The target was an HAD-IA family hydrolase from Dependentiae bacterium.

Target sequence: MHQIFSFVFDMGNVLFTRDVVVDTDGAPKVTFTPLDEGIALLKECHALSEQQGSLLLACTNLKKQELILLKELFPETIALFKGIVAPDVALSKKPDAAIFQYMLATYDLIAHRTLFFDDDIRNIEAARLAGLRGIQVVDFAQVRKEMKRHIPDFALR

Starting minibinder sequence: DILSIEERLKNLDKVKNFFQAKLEQYKKEGGSESKEIQELLDEQIKRLEEKQKKLTAELEQEEEEEQ

Nothing here was measured; every structure and outcome was predicted.

## Variant 1: L41A

Predicted affinity for the target after L41A improved greatly over the starting design, and this variant became the reference. Leu41, on the binder's second helix, had rested against target Leu91. Alanine only grazed that residue, but binder Phe18, Ile37 and Leu40 now closed around it. The smaller side chain probably made room for Leu91 to settle between the helices.

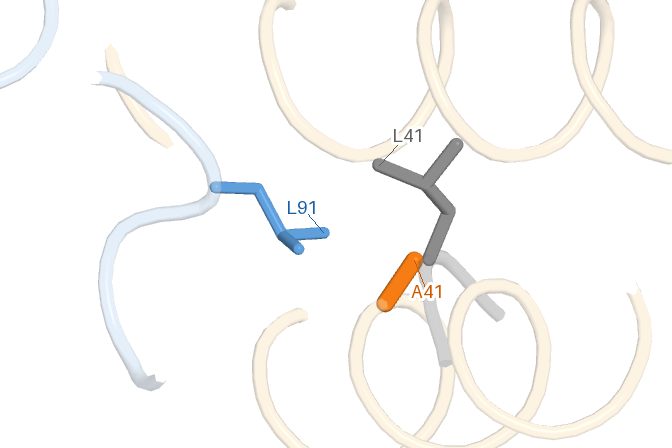
L41A beside target Leu91, with the old side chain in gray, the new one in orange and the target in blue. Dashes in these pictures mark polar contacts in a single prediction; the text follows the consensus of the predictions, so the two can differ.

## Variant 2: E50D

Introduced into the reference, E50D produced essentially no change in predicted binding and was not kept. Neither acid at this second-helix position made lasting contact with the target.

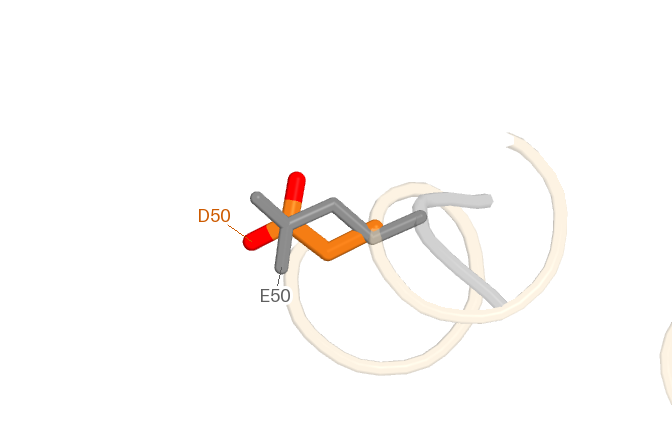
E50D, with no target residue close enough to draw.

## Variant 3: E64A

According to the prediction, E64A made the binder no better or worse at holding the target, so the reference stood. Neither glutamate nor alanine engaged the target from this site near the end of the second helix.

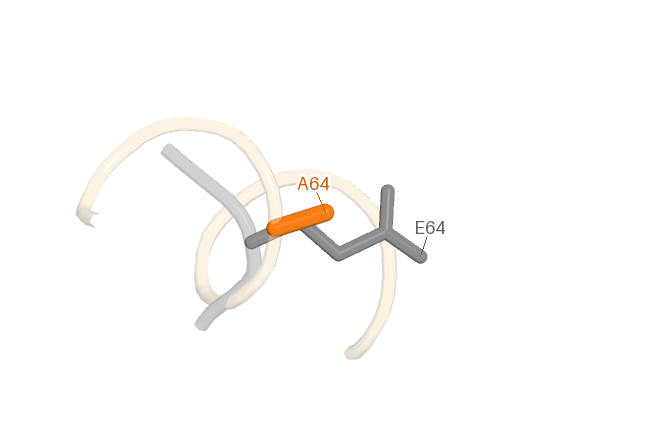
E64A, with no target residue within drawing range.

## Variant 4: F19D, L40N, A41L, R47Q

With F19D, L40N, A41L and R47Q included, the binder was predicted to fall far short of the reference, and the edits were dropped. No reliable bound arrangement emerged. In the reference, binder Phe19 had covered target Ala90, Leu91 and Tyr102, binder Leu40 had met Val89 and Leu91, and binder Arg47 had brushed Tyr102. Putting polar groups against this hydrophobic patch while restoring bulk at position 41 plausibly spoiled the fit, though no edit could be blamed alone.

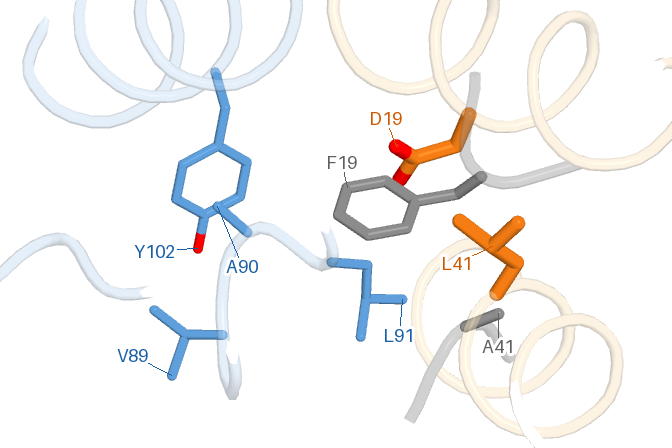
F19D and A41L with target Val89, Ala90, Leu91 and Tyr102.

## Variant 5: F18P

Following F18P, the binder was expected to bind far less tightly, and phenylalanine stayed. Its ring had reached from the first helix to target Leu91 and Ala98, whereas the proline variant could not be placed with confidence. Proline lacks a backbone amide hydrogen, so it may have distorted the helix as well as removing that packing.

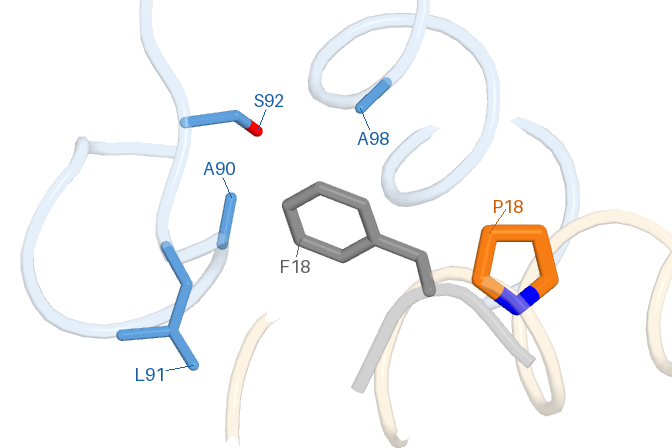
F18P with target Ala90, Leu91, Ser92 and Ala98.

## Variant 6: K22R

Once K22R was introduced, the modelled interaction weakened, and the edit was set aside. Both side chains at this first-helix position only skimmed target Leu91, so the contacts did not explain the loss.

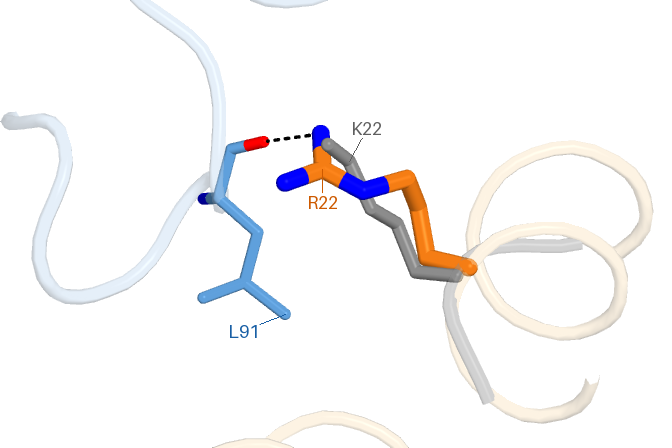
K22R beside target Leu91.

## Variant 7: K51Y

Computed affinity after K51Y was sharply reduced, and lysine was retained. From the second helix, binder Lys51 had hydrogen-bonded to the backbone of target Ala105 and Thr106 and formed a salt bridge with Asp108. The variant had no dependable binding mode. A flexible, positive side chain probably suited this spot, where a target helix ends beside an acid.

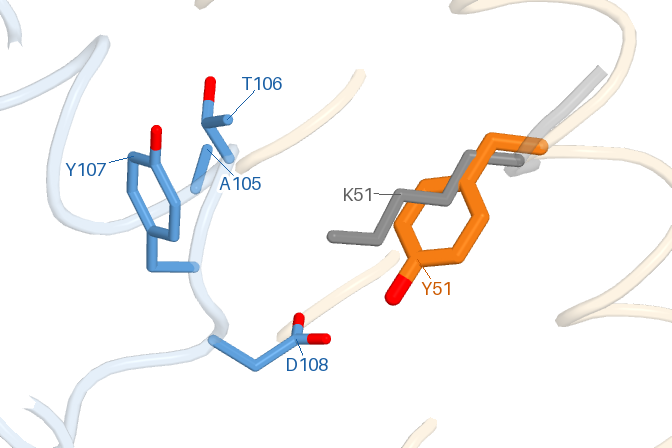
K51Y laid onto the reference pose, with target Ala105, Thr106, Tyr107 and Asp108.

## Variant 8: D1N, L3P, Q44D, R47F

Introduced together, D1N, L3P, Q44D and R47F produced a large loss in predicted binding and were discarded. The binder sat differently on the target. Its residue 1 gave up a salt bridge to target Arg113, and residue 3 left Asp108 and Ile110, both moving to Tyr107. Binder positions 44 and 47 left the area of target Val89 and Tyr102 for Ile110, with position 44 also reaching His112 and Arg113. These new contacts apparently did not make up for the original arrangement.

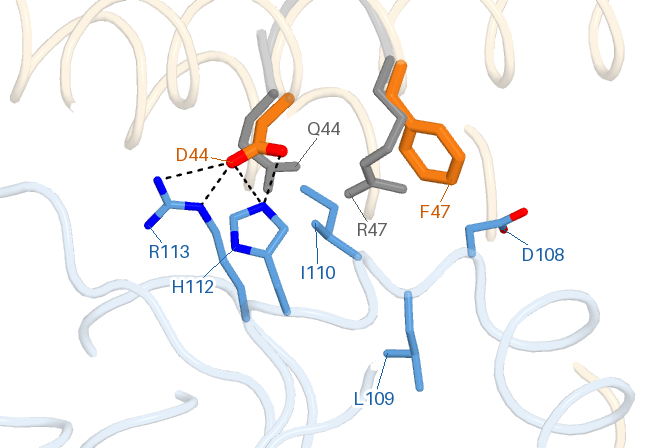
Q44D and R47F with target Asp108, Leu109, Ile110, His112 and Arg113, the old binder laid onto the new pose.

## Variant 9: S4D, L40M

According to the prediction, S4D and L40M made the binder better at holding the target, and both entered the reference. Binder Ser4, early in the first helix, had lacked a steady partner, whereas aspartate lay against target His112 and hydrogen-bonded to it. Binder Met40 kept leucine's contact with target Leu91 but not Val89.

Elsewhere, binder Asn11 shifted from target Ala105 to Gln101, and binder Val15 picked up Ala105. Binder Asp1 and Phe19 lost target Arg113 and Ala90, respectively. The new hydrogen bonds may have helped, but this variant did not separate the two edits.

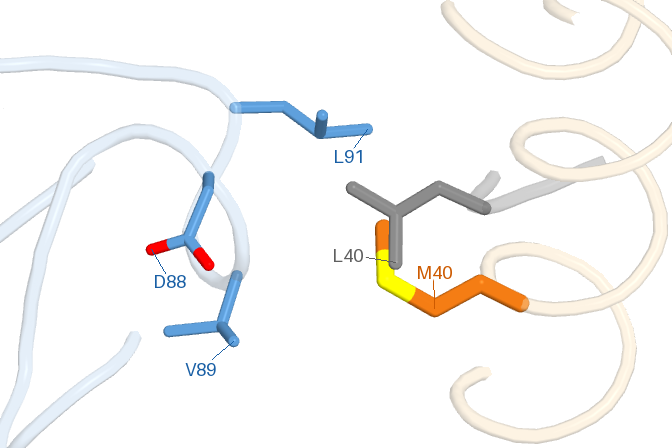
L40M with target Asp88, Val89 and Leu91.

## Variant 10: D4T, L12F, F19Y, K22R

With D4T, L12F, F19Y and K22R included, the binder was expected to underperform the reference by a wide margin, and none was kept. The original first-helix residues had contacted target His112, Ala105, the Leu91 and Tyr102 pair, and Leu91, respectively. No trustworthy complex was obtained, so crowding by the larger side chains remained only a possible cause.

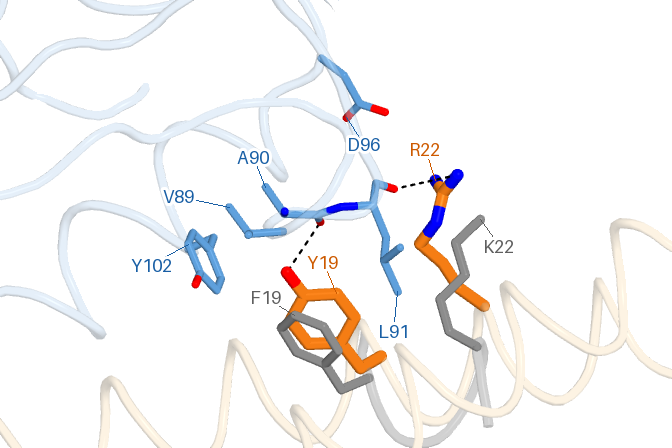
F19Y and K22R with target Val89, Ala90, Leu91, Asp96 and Tyr102.

## Variant 11: K22R

Following K22R alone, the updated binder was predicted to bind less tightly, so Lys22 remained. Lysine by now lay against target Leu91, and arginine exchanged that packing for a hydrogen bond to its backbone. Having lost in both backgrounds, arginine seemed to fit this hydrophobic edge less well, perhaps because of its broader charged head.

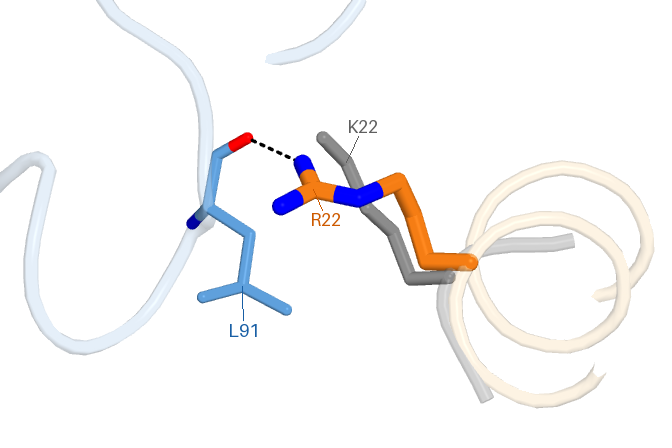
K22R next to target Leu91.

## Variant 12: E6K, K14T, Q44N, L48F

Once E6K, K14T, Q44N and L48F were introduced, the computed interaction strengthened, and all four were carried forward. On the second helix, binder Leu48 had scarcely reached target Ala105, while phenylalanine pressed against both Tyr102 and Ala105. The shorter binder Asn44 lost glutamine's hydrogen bond to Tyr102. On the first helix, position 6 stayed off the interface and position 14 still only grazed target Gln101. Added aromatic packing was a plausible explanation, although L48F was never tested alone.

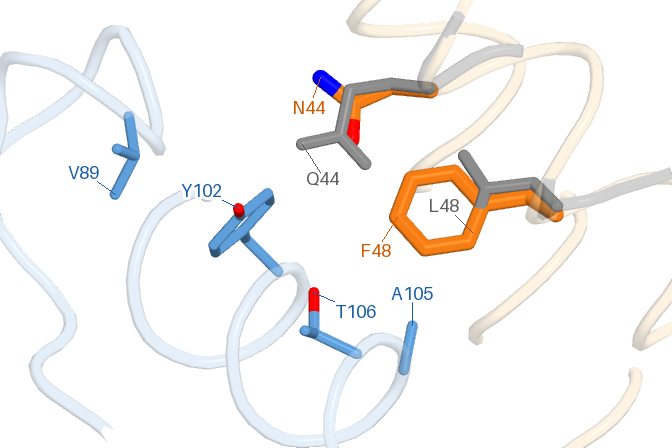
L48F and Q44N with target Val89, Tyr102, Ala105 and Thr106.

## Variant 13: L12T, M40F, R47H, K51L

Predicted affinity after L12T, M40F, R47H and K51L fell steeply, leaving the reference in place. Binder Leu51 could not reproduce lysine's salt bridge to target Asp108 or its backbone hydrogen bond to Thr106, and binder His47 lost arginine's hydrogen bond to Thr106. Binder Thr12 retained little of leucine's contact with target Ala105. Target Leu91 also lost cover, as binder Phe40 moved to Val89 and binder Ile37 disengaged. Any of these losses could have contributed.

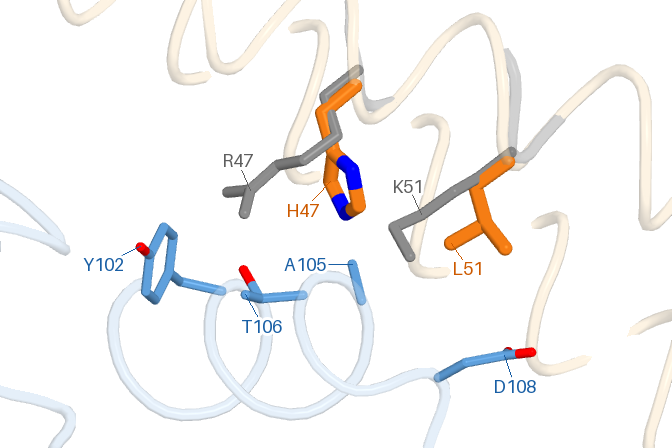
K51L and R47H with target Tyr102, Ala105, Thr106 and Asp108.

## Variant 14: I37L

Introduced into the reference, I37L produced no appreciable change in modelled binding and was not adopted. This second-helix position lost its hold on target Leu91, but binder Tyr26 gained one, possibly compensating.

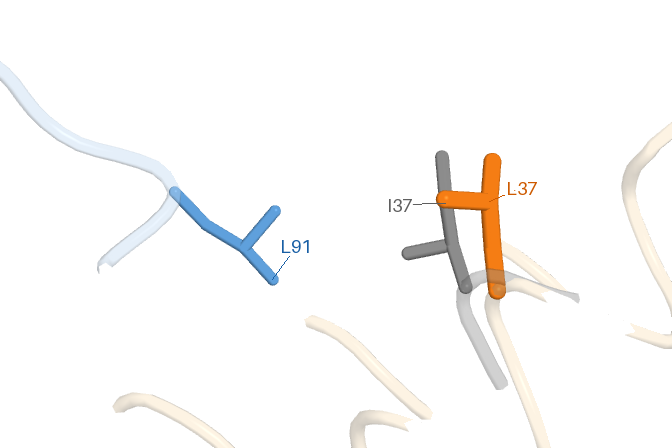
I37L beside target Leu91.

## Variant 15: M40L

According to the prediction, M40L left the binder about equally good at holding the target, and methionine stayed. Both hydrophobic residues covered target Leu91, with leucine also reaching Val89. This suggested that S4D had mattered more in variant 9, although the background had since changed.

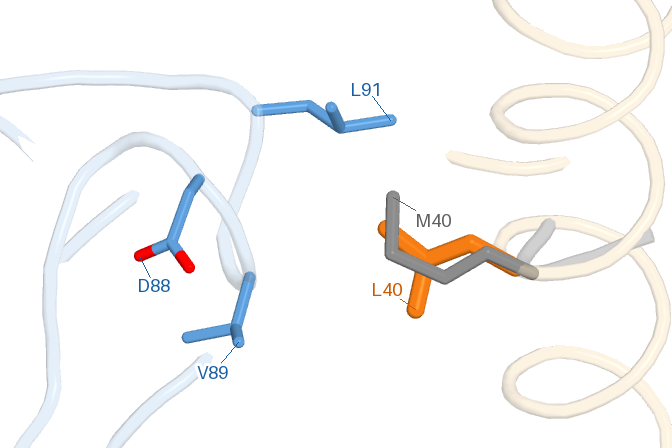
M40L with target Asp88, Val89 and Leu91.

## Variant 16: R8K, M40L

With R8K and M40L included, the binder was predicted to track the reference closely, and neither was retained. On the first helix, binder Arg8 had leaned on target Asp108 and formed a salt bridge with it; lysine hydrogen-bonded to its backbone instead. Binder Leu40 again added target Val89, while binder Asp4 lost its packing against His112. The salt bridge from position 8 thus appeared replaceable.

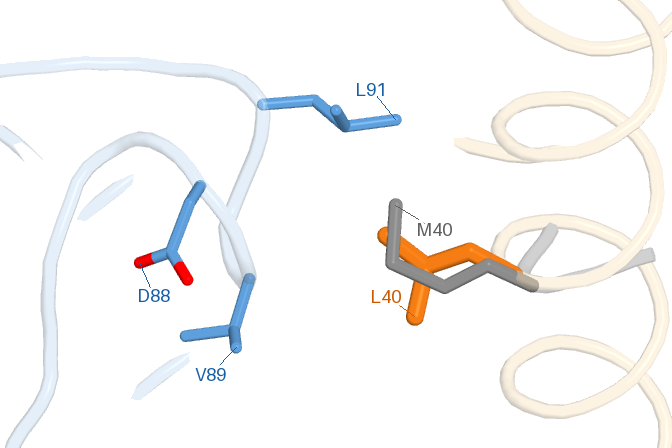
M40L near target Asp88, Val89 and Leu91.

## Variant 17: D4E, L12Y

Following D4E and L12Y, the binder was expected to bind less tightly, and the pair was dropped. Binder Glu4 stayed against target Ile110 but traded His112 for a salt bridge to Arg113. Binder Tyr12 kept target Ala105 and added a hydrogen bond to Asp108. Meanwhile, binder Asn11 lost target Gln101, and packing on target Thr106 passed from binder Arg47 to Phe48. The longer side chains may have gained their new partners by displacing more useful contacts.

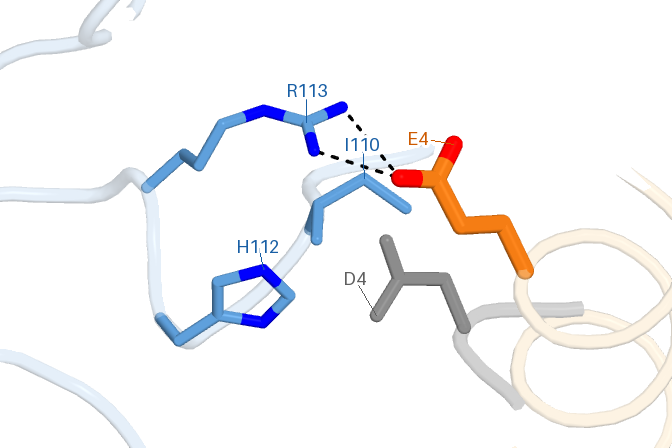
D4E with target Ile110, His112 and Arg113.

## Variant 18: N17G, M40L

Once N17G and M40L were introduced, the predicted interaction persisted much as before, and the reference stood. First-helix position 17 had no steady target partner as either residue, and binder Leu40 again added target Val89 to its Leu91 contact.

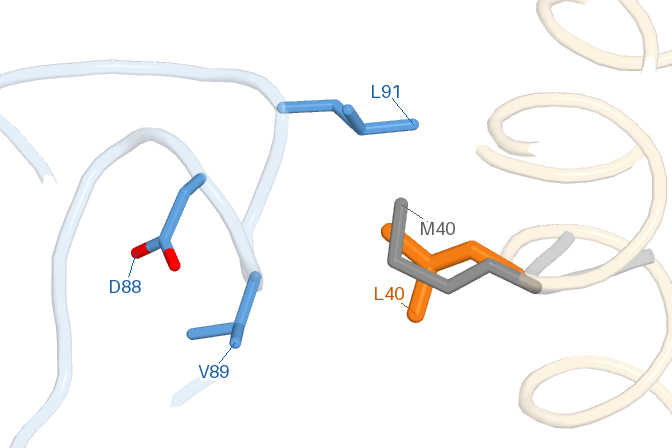
M40L alongside target Asp88, Val89 and Leu91.

## Variant 19: N11S, K51F

Computed affinity after N11S and K51F was greatly reduced, and both were rejected. Binder Ser11 still hydrogen-bonded to target Gln101 but lacked asparagine's packing and backbone bond. Binder Phe51 merely brushed target Ala105 and Thr106, without lysine's hydrogen bond or its salt bridge to Asp108. Binder Arg8 also lost packing on Asp108, and binder Asp4 traded packing on target His112 for a salt bridge to Arg113. Given variant 7, losing Lys51 was the likelier cause, though N11S could have contributed.

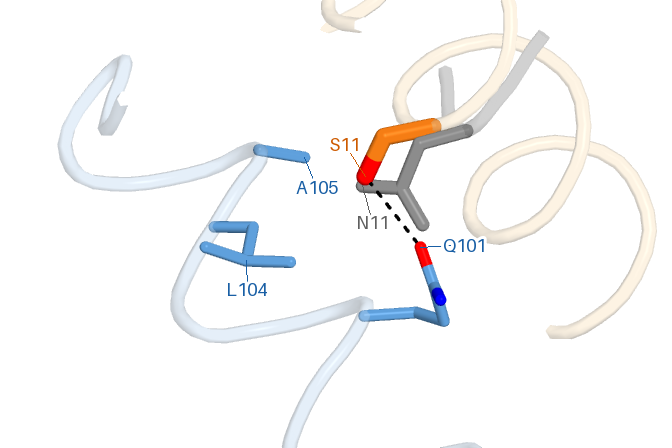
N11S with target Gln101, Leu104 and Ala105.

## The final design

Variant 12 was the best overall, with predicted binding far better than the start and a confidently modelled interface. It carried S4D, E6K, K14T, L40M, L41A, Q44N and L48F.

Final sequence: DILDIKERLKNLDTVKNFFQAKLEQYKKEGGSESKEIQEMADENIKRFEEKQKKLTAELEQEEEEEQ

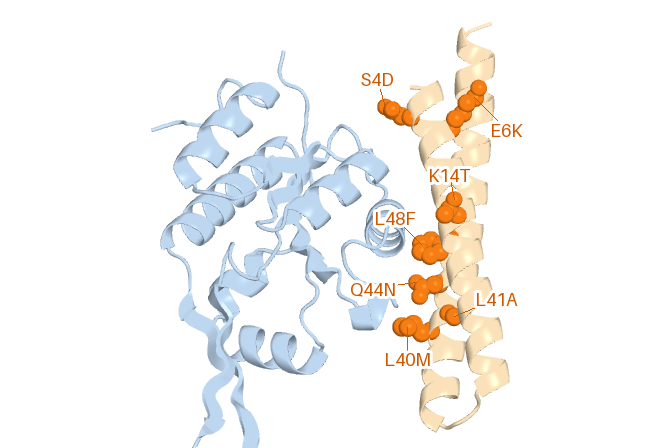
The final complex, with the target in pale blue, the binder in pale orange and side chains that differ from the start as orange spheres.

## What the target wanted

The predictions favored a roomy hydrophobic cradle for target Leu91, built from binder Phe18, Phe19, Ile37, Met40 and the stem of Lys22, with a small alanine at 41. Leucine served about equally at 37 or 40. Binder Leu12, Val15 and Phe48 covered the target helix around Tyr102 and Ala105.

Among polar contacts, the clearest preference was for binder Lys51 beside target Thr106 and Asp108, since every variant replacing it fared far worse. The favored design also paired binder Asp4 with target His112, Asn11 with Gln101, Arg47 with Thr106, and Arg8 with Asp108, although these were not tested singly and lysine was tolerated at 8.

The predictions argued against proline at binder position 18, arginine at 22, leucine at 41 and aromatic or hydrophobic replacements at 51. Less directly, they also discouraged polar side chains at 19 and 40, where the binder enclosed target Leu91.